# Changes to a minibinder against a predicted HNH endonuclease

The target was a predicted HNH endonuclease, possibly a single domain of it.

Target sequence: MKEIKLTPEMVLSVVDYNPSSGDFHWRWRQGRERTTLTWNSRFAFKKCSSINSDGYLMIMINGKAYPAHRLAWLIVYGTMPDGFIDHINRVRTDNRISNLRLVTHSENMQNRKIQKNNKSGYRGVSWDAKYGKWRARINASGKCINLGYHDTAELAAAAFEAARIKYHTV

Starting binder: MEELLRRALRVLRREFPSFNGRSGEEVLAAVASMDSPEERRELVRRYLRHFAEMYPSRSVVRIAREALRRR

The two are predicted to dock like this:
């Protein structure tokens, strides 16, 4: 069975995502079939609200259900996360990009226990007193790109490093 | 209700160059074909609320609020 790689474009053809609120909404479906018009009348632009037994928001894309937090990561960063996505405030339906962190990077950092994390010198990472969190930002192509808010400087640094690989091709 | 949606589409296109109004045009067409005034109001209100949240604009928020007041 050939796997179809999910792309941000495929996801954004089905739903809209607001990184600041964490909300997903169904998009209007193309077509004039009666079933399509009925679906649009009932569901278009409604907030996606299907929650699985573990408390995660789930979104059906082309017949397959995906955790919304993984889709949020894909939309913002361009690739599926290599690992598990954790909800920083432990609210599993709060899918603001600033509330999501990649666990695999945390495990890799823990495997380097001898190297204590030093807060001085994290590039692109700053404390944001308004949100009470660490903010990651990266400059790419003359633009400052916001990489979200994180509970620790280490999480913000991980987001910066992932973005550096994506945006700094030179 | 259609007039409110048309106004919102003009605002969104003017204020947000990345805004794709295709779904709004399809909503207008669907609204024009609906028999139920209540269904028309609900669809337009849902559209306006969604896009007021996605594209922060005082003008779009004002239009969305007006849609809640109309019968």
């Amino acid at each position: 069975m050939k796997e179809i790689k999910l792309t941000p474009e495929m996801v954004l053809s089905v739903v809209d995502y607001n990184p600041s609120s964490g909300d997903f909404h169904w998009r209007w479906r193309q077509g004039r079939e009666r079933t399509t018009l009925t679906w649009n009348s009932r569901f278009a632009f409604k907030k996606c609200s299907s929650i699985n037994s573990d408390g995660y928001l789930m979104i059906m894309i082309n017949g397959k259900a995906y955790p919304a937090h993984r889709l949020a990561w894909l939309i913002v960063y361009g690739t599926m996360p290599d690992g598990f996505i954790d909800h920083i405030n432990r609210v599993r339906t709060d899918n603001r990009i600033s509330n999501l962190r990649l666990v695999t990077h945390s495990e890799n950092m823990q495997n380097r226990k001898i190297q204590k994390n030093n807060k001085s010198g994290y590039r692109g990472v700053s404390w944001d007193a308004k949100y009470g969190k660490w903010r990651a930002r990266i400059n790419a192509s003359g633009k400052c790109i916001n990489l979200g808010y994180h509970d620790t400087a280490e999480l913000a640094a991980a987001a910066f490093e992932a973005a550096r690989i994506k945006y700094h091709t030179v | 209700m259609e007039e409110l949606l048309r106004r919102a589409l003009r605002v969104l296109r003017r204020e947000f160059p990345s805004f794709n109004g295709r779904s709004g045009e399809e909503v207008l067409a669907a609204v024009a074909s609906m028999d139920s005034p209540e269904e028309r109001r609900e669809l337009v209100r849902r559209y306006l609320r969604h896009f007021a949240e996605m594209y922060p604009s005082r003008s779009v928020v004002r239009i969305a609020r007006e849609a809640l007041r109309r019968r």

All structures and binding outcomes described here came from prediction, and none was measured.

Mutant 1. With E26Y+E53R, predicted binding to the target got worse. In the starting design, Glu26 on binder helix 2 hydrogen-bonded to target loop residues Trp28 and Gln30 and lay against Trp28. Glu53 on helix 3 made a backbone hydrogen bond to target Asn18 and sat near the like-charged target Asp23. The mutant could not be placed reliably, so its contacts were unknown. Arginine might have relieved the repulsion, but any such benefit did not rescue the pair. The starting design remained the baseline.

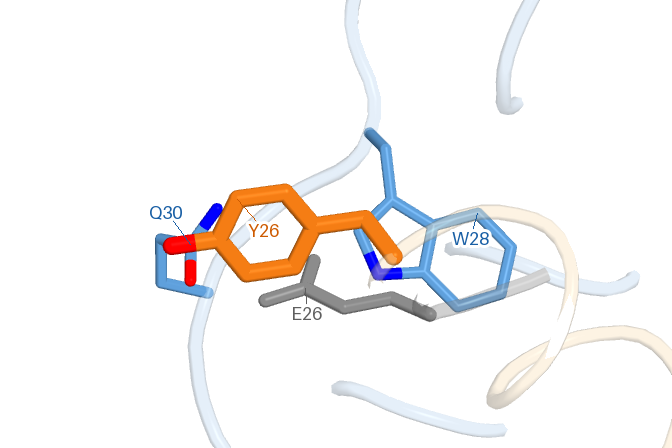
E26Y near target Trp28 and Gln30, with the mutant overlaid on the baseline pose, the old side chain in gray, the new one in orange and target residues in blue. Throughout, dashed lines are the polar contacts of just the one model drawn; only those that persist from model to model count as bonds in the text.

Mutant 2. Swapping in P17G+F19R+H50Y+S59P left the design a stronger predicted binder. Only position 50, on helix 3, engaged the target steadily. Like the histidine before it, Tyr50 hydrogen-bonded to target Asp16 and rested against Asp16, His25 and Phe45. The pose shifted, and binder Ser23 and Phe51 lost contact with Phe45. The larger ring may have fitted this partly polar, partly aromatic surface better, but no single change could be credited. This mutant became the baseline.

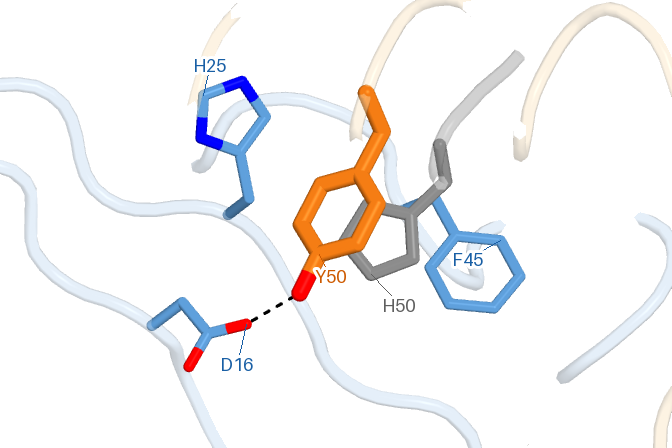
H50Y beside target Asp16, His25 and Phe45.

Mutant 3. The predicted effect of Y47F+S57P was to weaken binding. Tyr47 on binder helix 3 had leaned on target Phe45, while Ser57, in a binder loop, had no consistent partner. No dependable pose emerged. Phenylalanine kept the ring, so the cost may have come from the missing hydroxyl or from proline restricting the loop. Both changes were dropped.

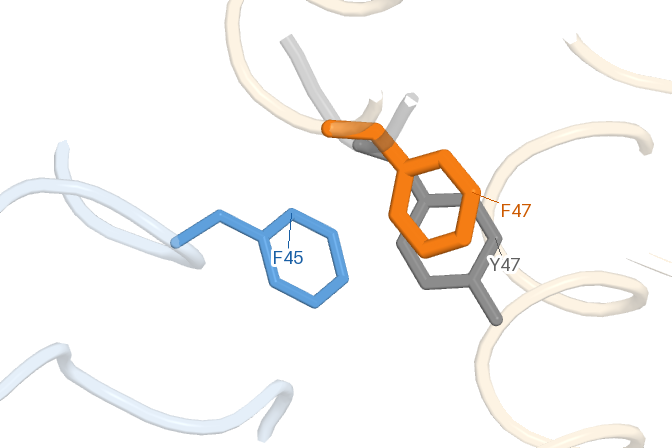
Y47F next to target Phe45.

Mutant 4. For predicted binding, E26Q+R46Y was very harmful. Arg46 on binder helix 3 had hydrogen-bonded to the backbone of target Asn40, Ser41 and Ala44, where a helix gives way to a loop, and had lain against target Lys46. Binder Glu26 had touched Trp28 and Gln30. The mutant's placement was uncertain. Arginine can donate hydrogen bonds to several backbone carbonyls at once and tyrosine cannot, a plausible cause, although E26Q may have contributed. The baseline was kept.

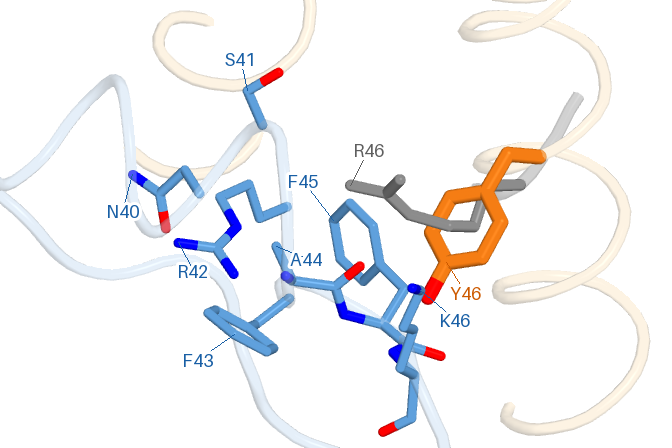
R46Y, overlaid on the baseline pose, with the target stretch from Asn40 to Lys46.

Mutant 5. Introducing R19A+Y50D gave much looser predicted binding. Arg19 on binder helix 2 had no steady partner in this baseline, whereas Tyr50 bonded to target Asp16 and covered His25 and Phe45. No trustworthy pose was obtained. Aspartate at position 50 would remove the ring and set a negative charge beside Asp16, making it the likelier culprit. Neither change was retained.

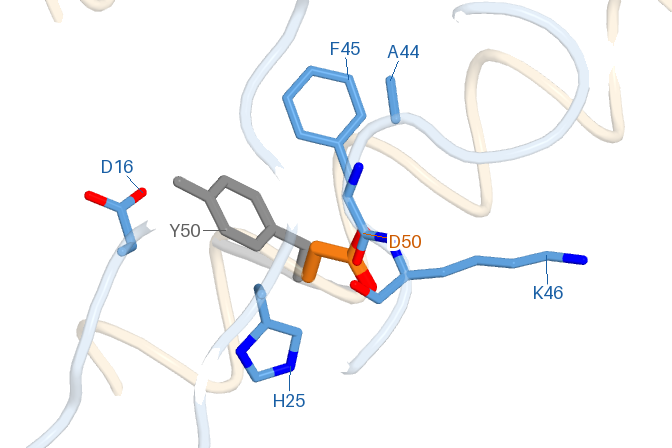
Y50D, overlaid on the baseline pose, near target Asp16, His25 and Phe45.

Mutant 6. With N20Q+E26L+A29L+R46W, predicted binding got far worse. On binder helix 2, Asn20 had only grazed target Arg27, Glu26 had rested on Trp28 and Gln30, and Ala29 had made no lasting contact. The mutant had no well-defined position on the target. Tryptophan, bulky and uncharged, probably could not reproduce the bonds from Arg46 to the target backbone, though the other changes clouded the attribution. The baseline stood.

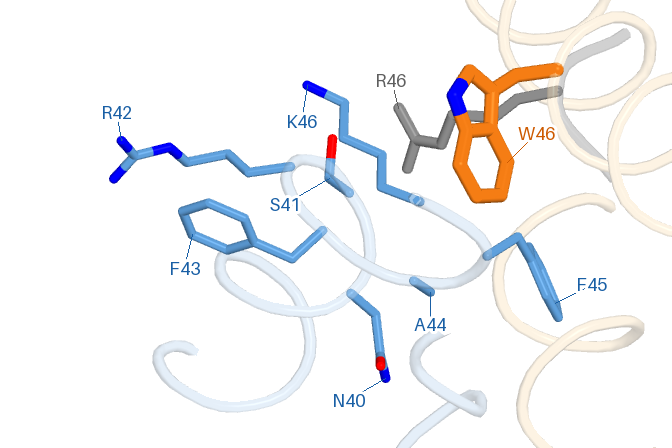
R46W, overlaid on the baseline pose, facing target Asn40, Ser41 and Ala44.

Mutant 7. Swapping in M54L+S57T left the design a weaker predicted binder. Met54 on binder helix 3 had stretched across target strand residues Asp16, Tyr17, Asn18 and His25, while loop residue Ser57 had no regular contact. The new pose was unreliable. Branched leucine may have followed this surface less well than flexible methionine, or threonine may have disturbed the loop. The pair was discarded.

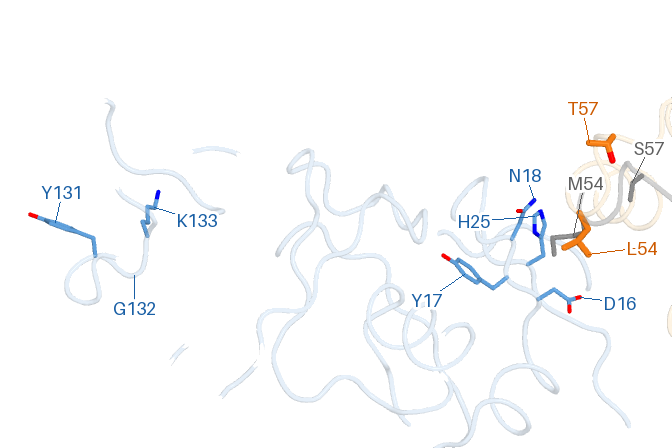
M54L+S57T with nearby target residues, including Asp16, Tyr17, Asn18 and His25.

Mutant 8. The predicted effect of S23D+M54R was to strengthen binding. Ser23 on binder helix 2 had merely brushed target Trp28 and Gln30; the new aspartate formed a salt bridge with target Arg27 and lay against Phe45. Binder Arg54 gave up the methionine's packing with Tyr17 and His25 but stayed against Asp16 and Asn18, adding a salt bridge to Asp16 and a hydrogen bond to the Tyr17 backbone. Each change supplied a complementary charge, which probably explained the gain, though their shares were not separable. Both entered the baseline.

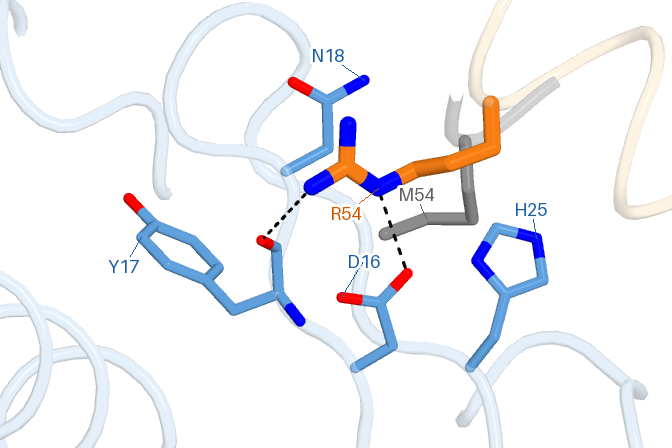
M54R beside target Asp16, Tyr17, Asn18 and His25.

Mutant 9. For predicted binding, V27Y+R46Q was severely detrimental. Val27 on binder helix 2 had nestled against target Trp28 and Phe45, and Arg46 had still held the backbone of target Asn40, Ser41 and Ala44. The mutant could not be positioned with confidence. Tyrosine may have been too large for the valine's place, and glutamine, although a hydrogen-bond donor, lacked arginine's reach and charge. The baseline was unchanged.

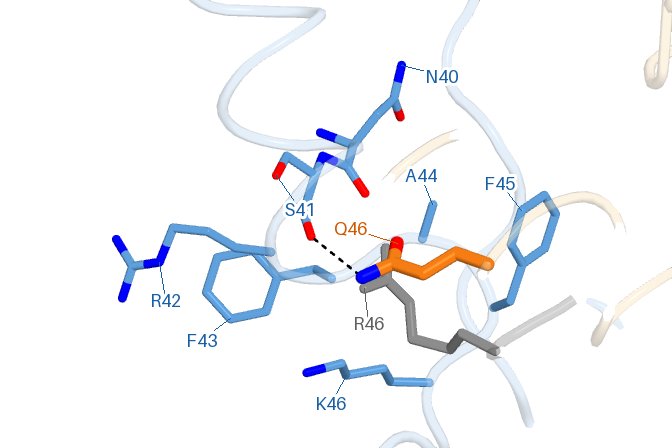
R46Q with the target stretch from Asn40 to Lys46.

Mutant 10. Introducing L43F+Y50H gave far looser predicted binding, with no credible pose. Leu43 on binder helix 3 had sat against target Trp28 and Phe45, and Tyr50 against Asp16, His25 and Phe45. Histidine had made the same contacts as tyrosine in the starting design, which suggested that a rigid phenylalanine at position 43 crowded the target's rings. The return to histidine could also have cost something. Neither change was kept.

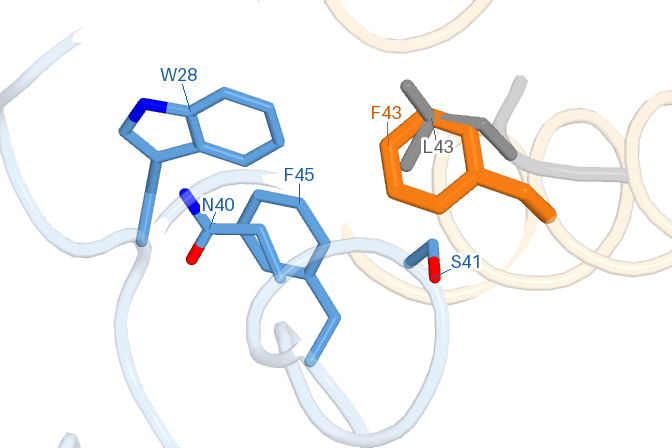
L43F near target Trp28 and Phe45, with Asn40 and Ser41 also drawn.

Mutant 11. With R13A+N20A, predicted binding got much better. Arg13 on binder helix 1 had no steady target contact, Asn20 on helix 2 had only skimmed target Arg27, and neither alanine engaged the target. Nearby, however, binder Asp23 gained packing against target Trp28 and a hydrogen bond to its backbone. The effect thus seemed indirect: alanine favors helices, and a smaller residue at position 20 may have let helix 2 settle more closely. This became the baseline.

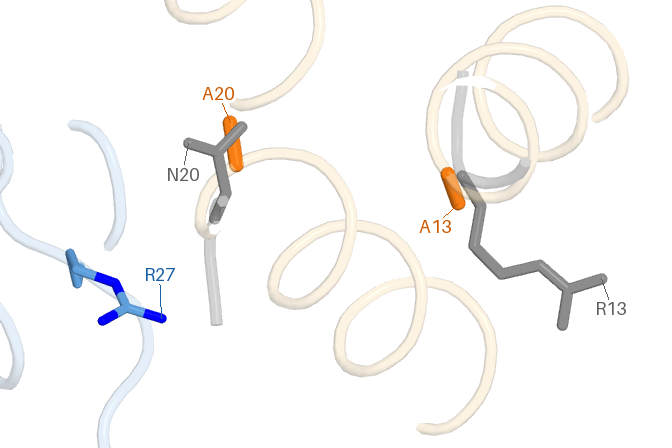
R13A+N20A, shown with target Arg27.

Mutant 12. Swapping in Y50K+R54Y left the design about as good a predicted binder as before. Lys50 kept the contacts with target Asp16, His25 and Phe45 and formed a salt bridge to Asp16. Tyr54 lost arginine's salt bridge and bond to the Tyr17 backbone, but hydrogen-bonded to His25 and the Asp16 backbone and lay across Asp16, Tyr17, Asn18 and His25. Binder Arg19, which by now touched target Leu12 and Arg27, let go of both, while binder Arg22 reached them and also paired with Asp16. Exchanging the positions of ring and positive charge apparently preserved what this patch needed. The baseline was retained.

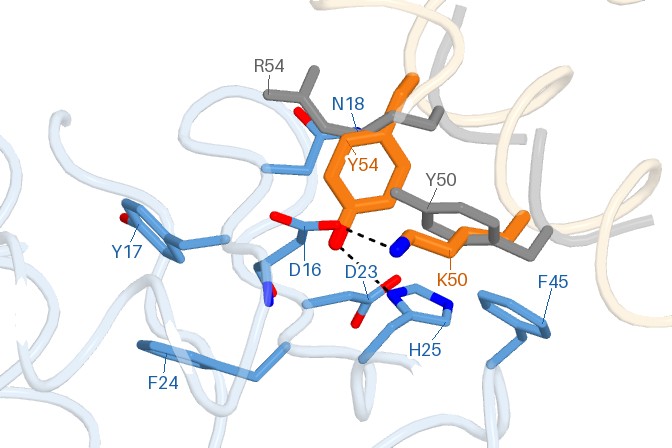
Y50K+R54Y among target residues including Asp16, Tyr17, Asn18, His25 and Phe45.

Mutant 13. The predicted effect of E26D+E53K was to weaken binding greatly. Binder Asp26 matched the glutamate, lying on target Trp28 and hydrogen-bonding to Gln30. Glu53, though close to the acidic target Asp23, had formed a salt bridge with target Lys47 in this baseline; Lys53 lost it and scarcely reached that aspartate. Binder Arg46 also came near the like-charged target Lys46, and binder Arg19 left Leu12 and Arg27. The charge reversal looked the more probable cause, but it was not tested alone. The mutant was set aside.

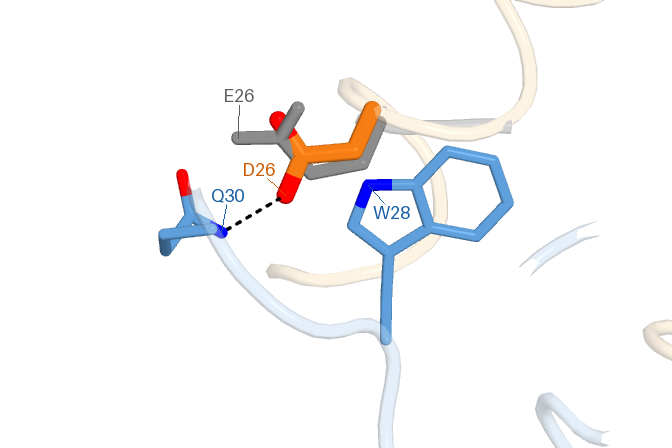
E26D beside target Trp28 and Gln30.

Mutant 14. For predicted binding, F16R+R54K was harmful. Binder loop position 16 had no steady partner before or after. Lys54 kept the packing and salt bridge with target Asp16 but lost the Asn18 contact and the bond to the Tyr17 backbone. Binder Arg19 also left target Leu12, and binder Asp23 lost its bond to the Trp28 backbone. Charge alone may have been insufficient at position 54, or removing Phe16 may have unsettled the binder's fold. The baseline stayed.

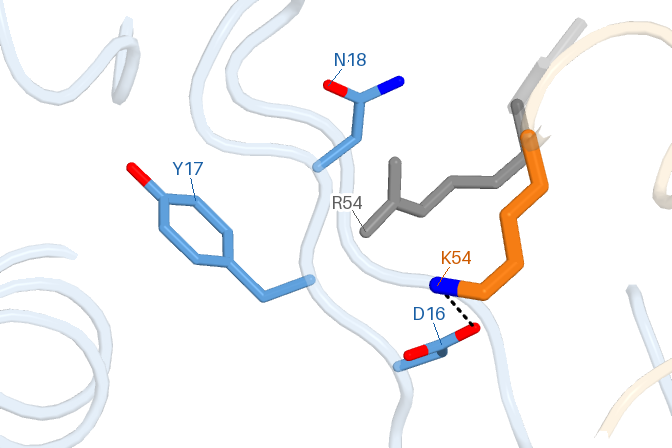
R54K near target Asp16, Tyr17 and Asn18.

Mutant 15. Introducing R19M+R46K gave much looser predicted binding. Binder Arg19 had lain against target Leu12 and Arg27 despite sharing the latter's charge, whereas Met19 hardly touched Arg27. The new lysine still hydrogen-bonded to the backbone of target Asn40, Ser41 and Ala44, but rested on Phe45 instead of target Lys46, and binder Leu43 lost its Phe45 contact. With the backbone bonds preserved, the contacts only partly explained so large a drop; lysine's compact amine may have been a poor substitute for arginine's broad, flat group. Both changes were dropped.

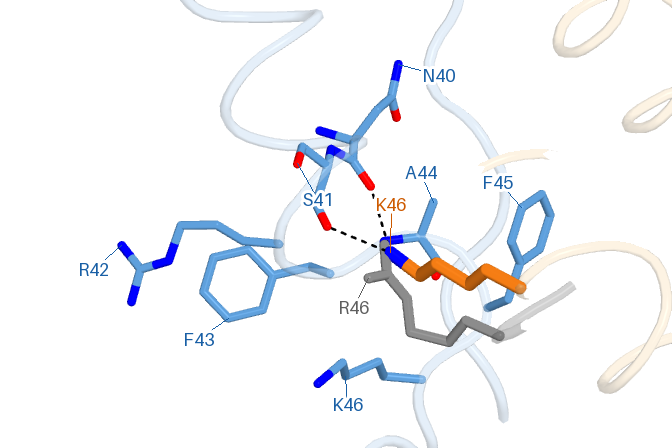
R46K with the target stretch from Asn40 to Lys46.

Mutant 16. With E25R+A29E, predicted binding got better. Neither position, both on binder helix 2, held a steady target contact before or after, so the contacts did not explain the gain. Arg25 and Glu29 lay about a helical turn apart and might have stabilized the helix by pairing with each other. Both changes were carried forward.

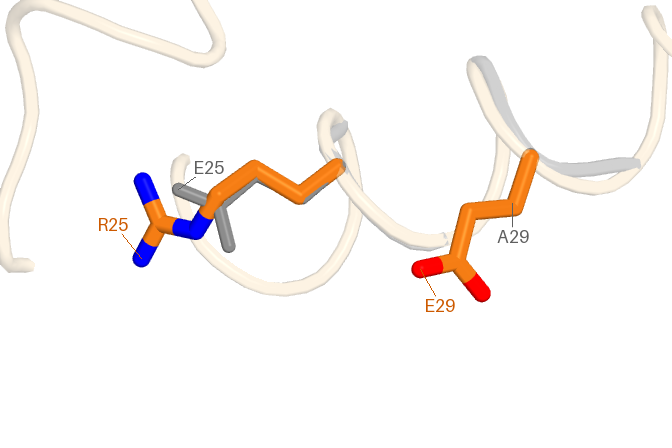
E25R+A29E, with no target residue close enough to be drawn.

Mutant 16 was the best design overall, with a confidently modelled interface and far better predicted binding than the start. It carried R13A+P17G+F19R+N20A+S23D+E25R+A29E+H50Y+M54R+S59P.

Final binder: MEELLRRALRVLAREFGSRAGRDGREVLEAVASMDSPEERRELVRRYLRYFAERYPSRPVVRIAREALRRR

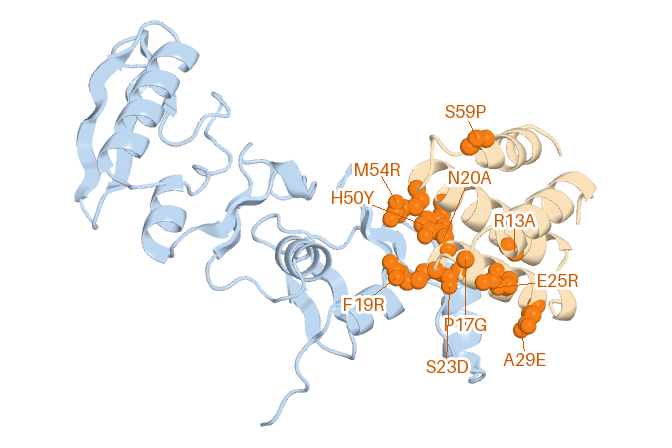
The whole final complex, with the target in pale blue, the binder in pale orange and side chains that differ from the start as orange spheres.

The predictions favored a binder whose helices 2 and 3 surrounded target Trp28 and Phe45. Aliphatic Val27, Ala30 and Leu43 served there, with Tyr47 against Phe45 and Glu26 against Trp28. Around this core, they favored arginine at binder position 46 for the backbone of target Asn40, Ser41 and Ala44, and aspartate at 23 for target Arg27 and the Trp28 backbone. The target strand around Asp16 was best served by a ring together with a positive charge, either Tyr50 with Arg54 or, about equally, Lys50 with Tyr54. Arg19 added packing against target Leu12 and Arg27, and alanines at 13 and 20 accompanied a large predicted gain without touching the target.

The predictions disfavored mutants that replaced Arg46, even with lysine, or put aromatic residues at 27 or 43, an acid at 50, a positive charge at 53, or leucine or lysine at 54. Every mutant that altered Glu26 or Ser57 also fared worse. Because changes were always made in combination, these preferences for individual positions remained inferences.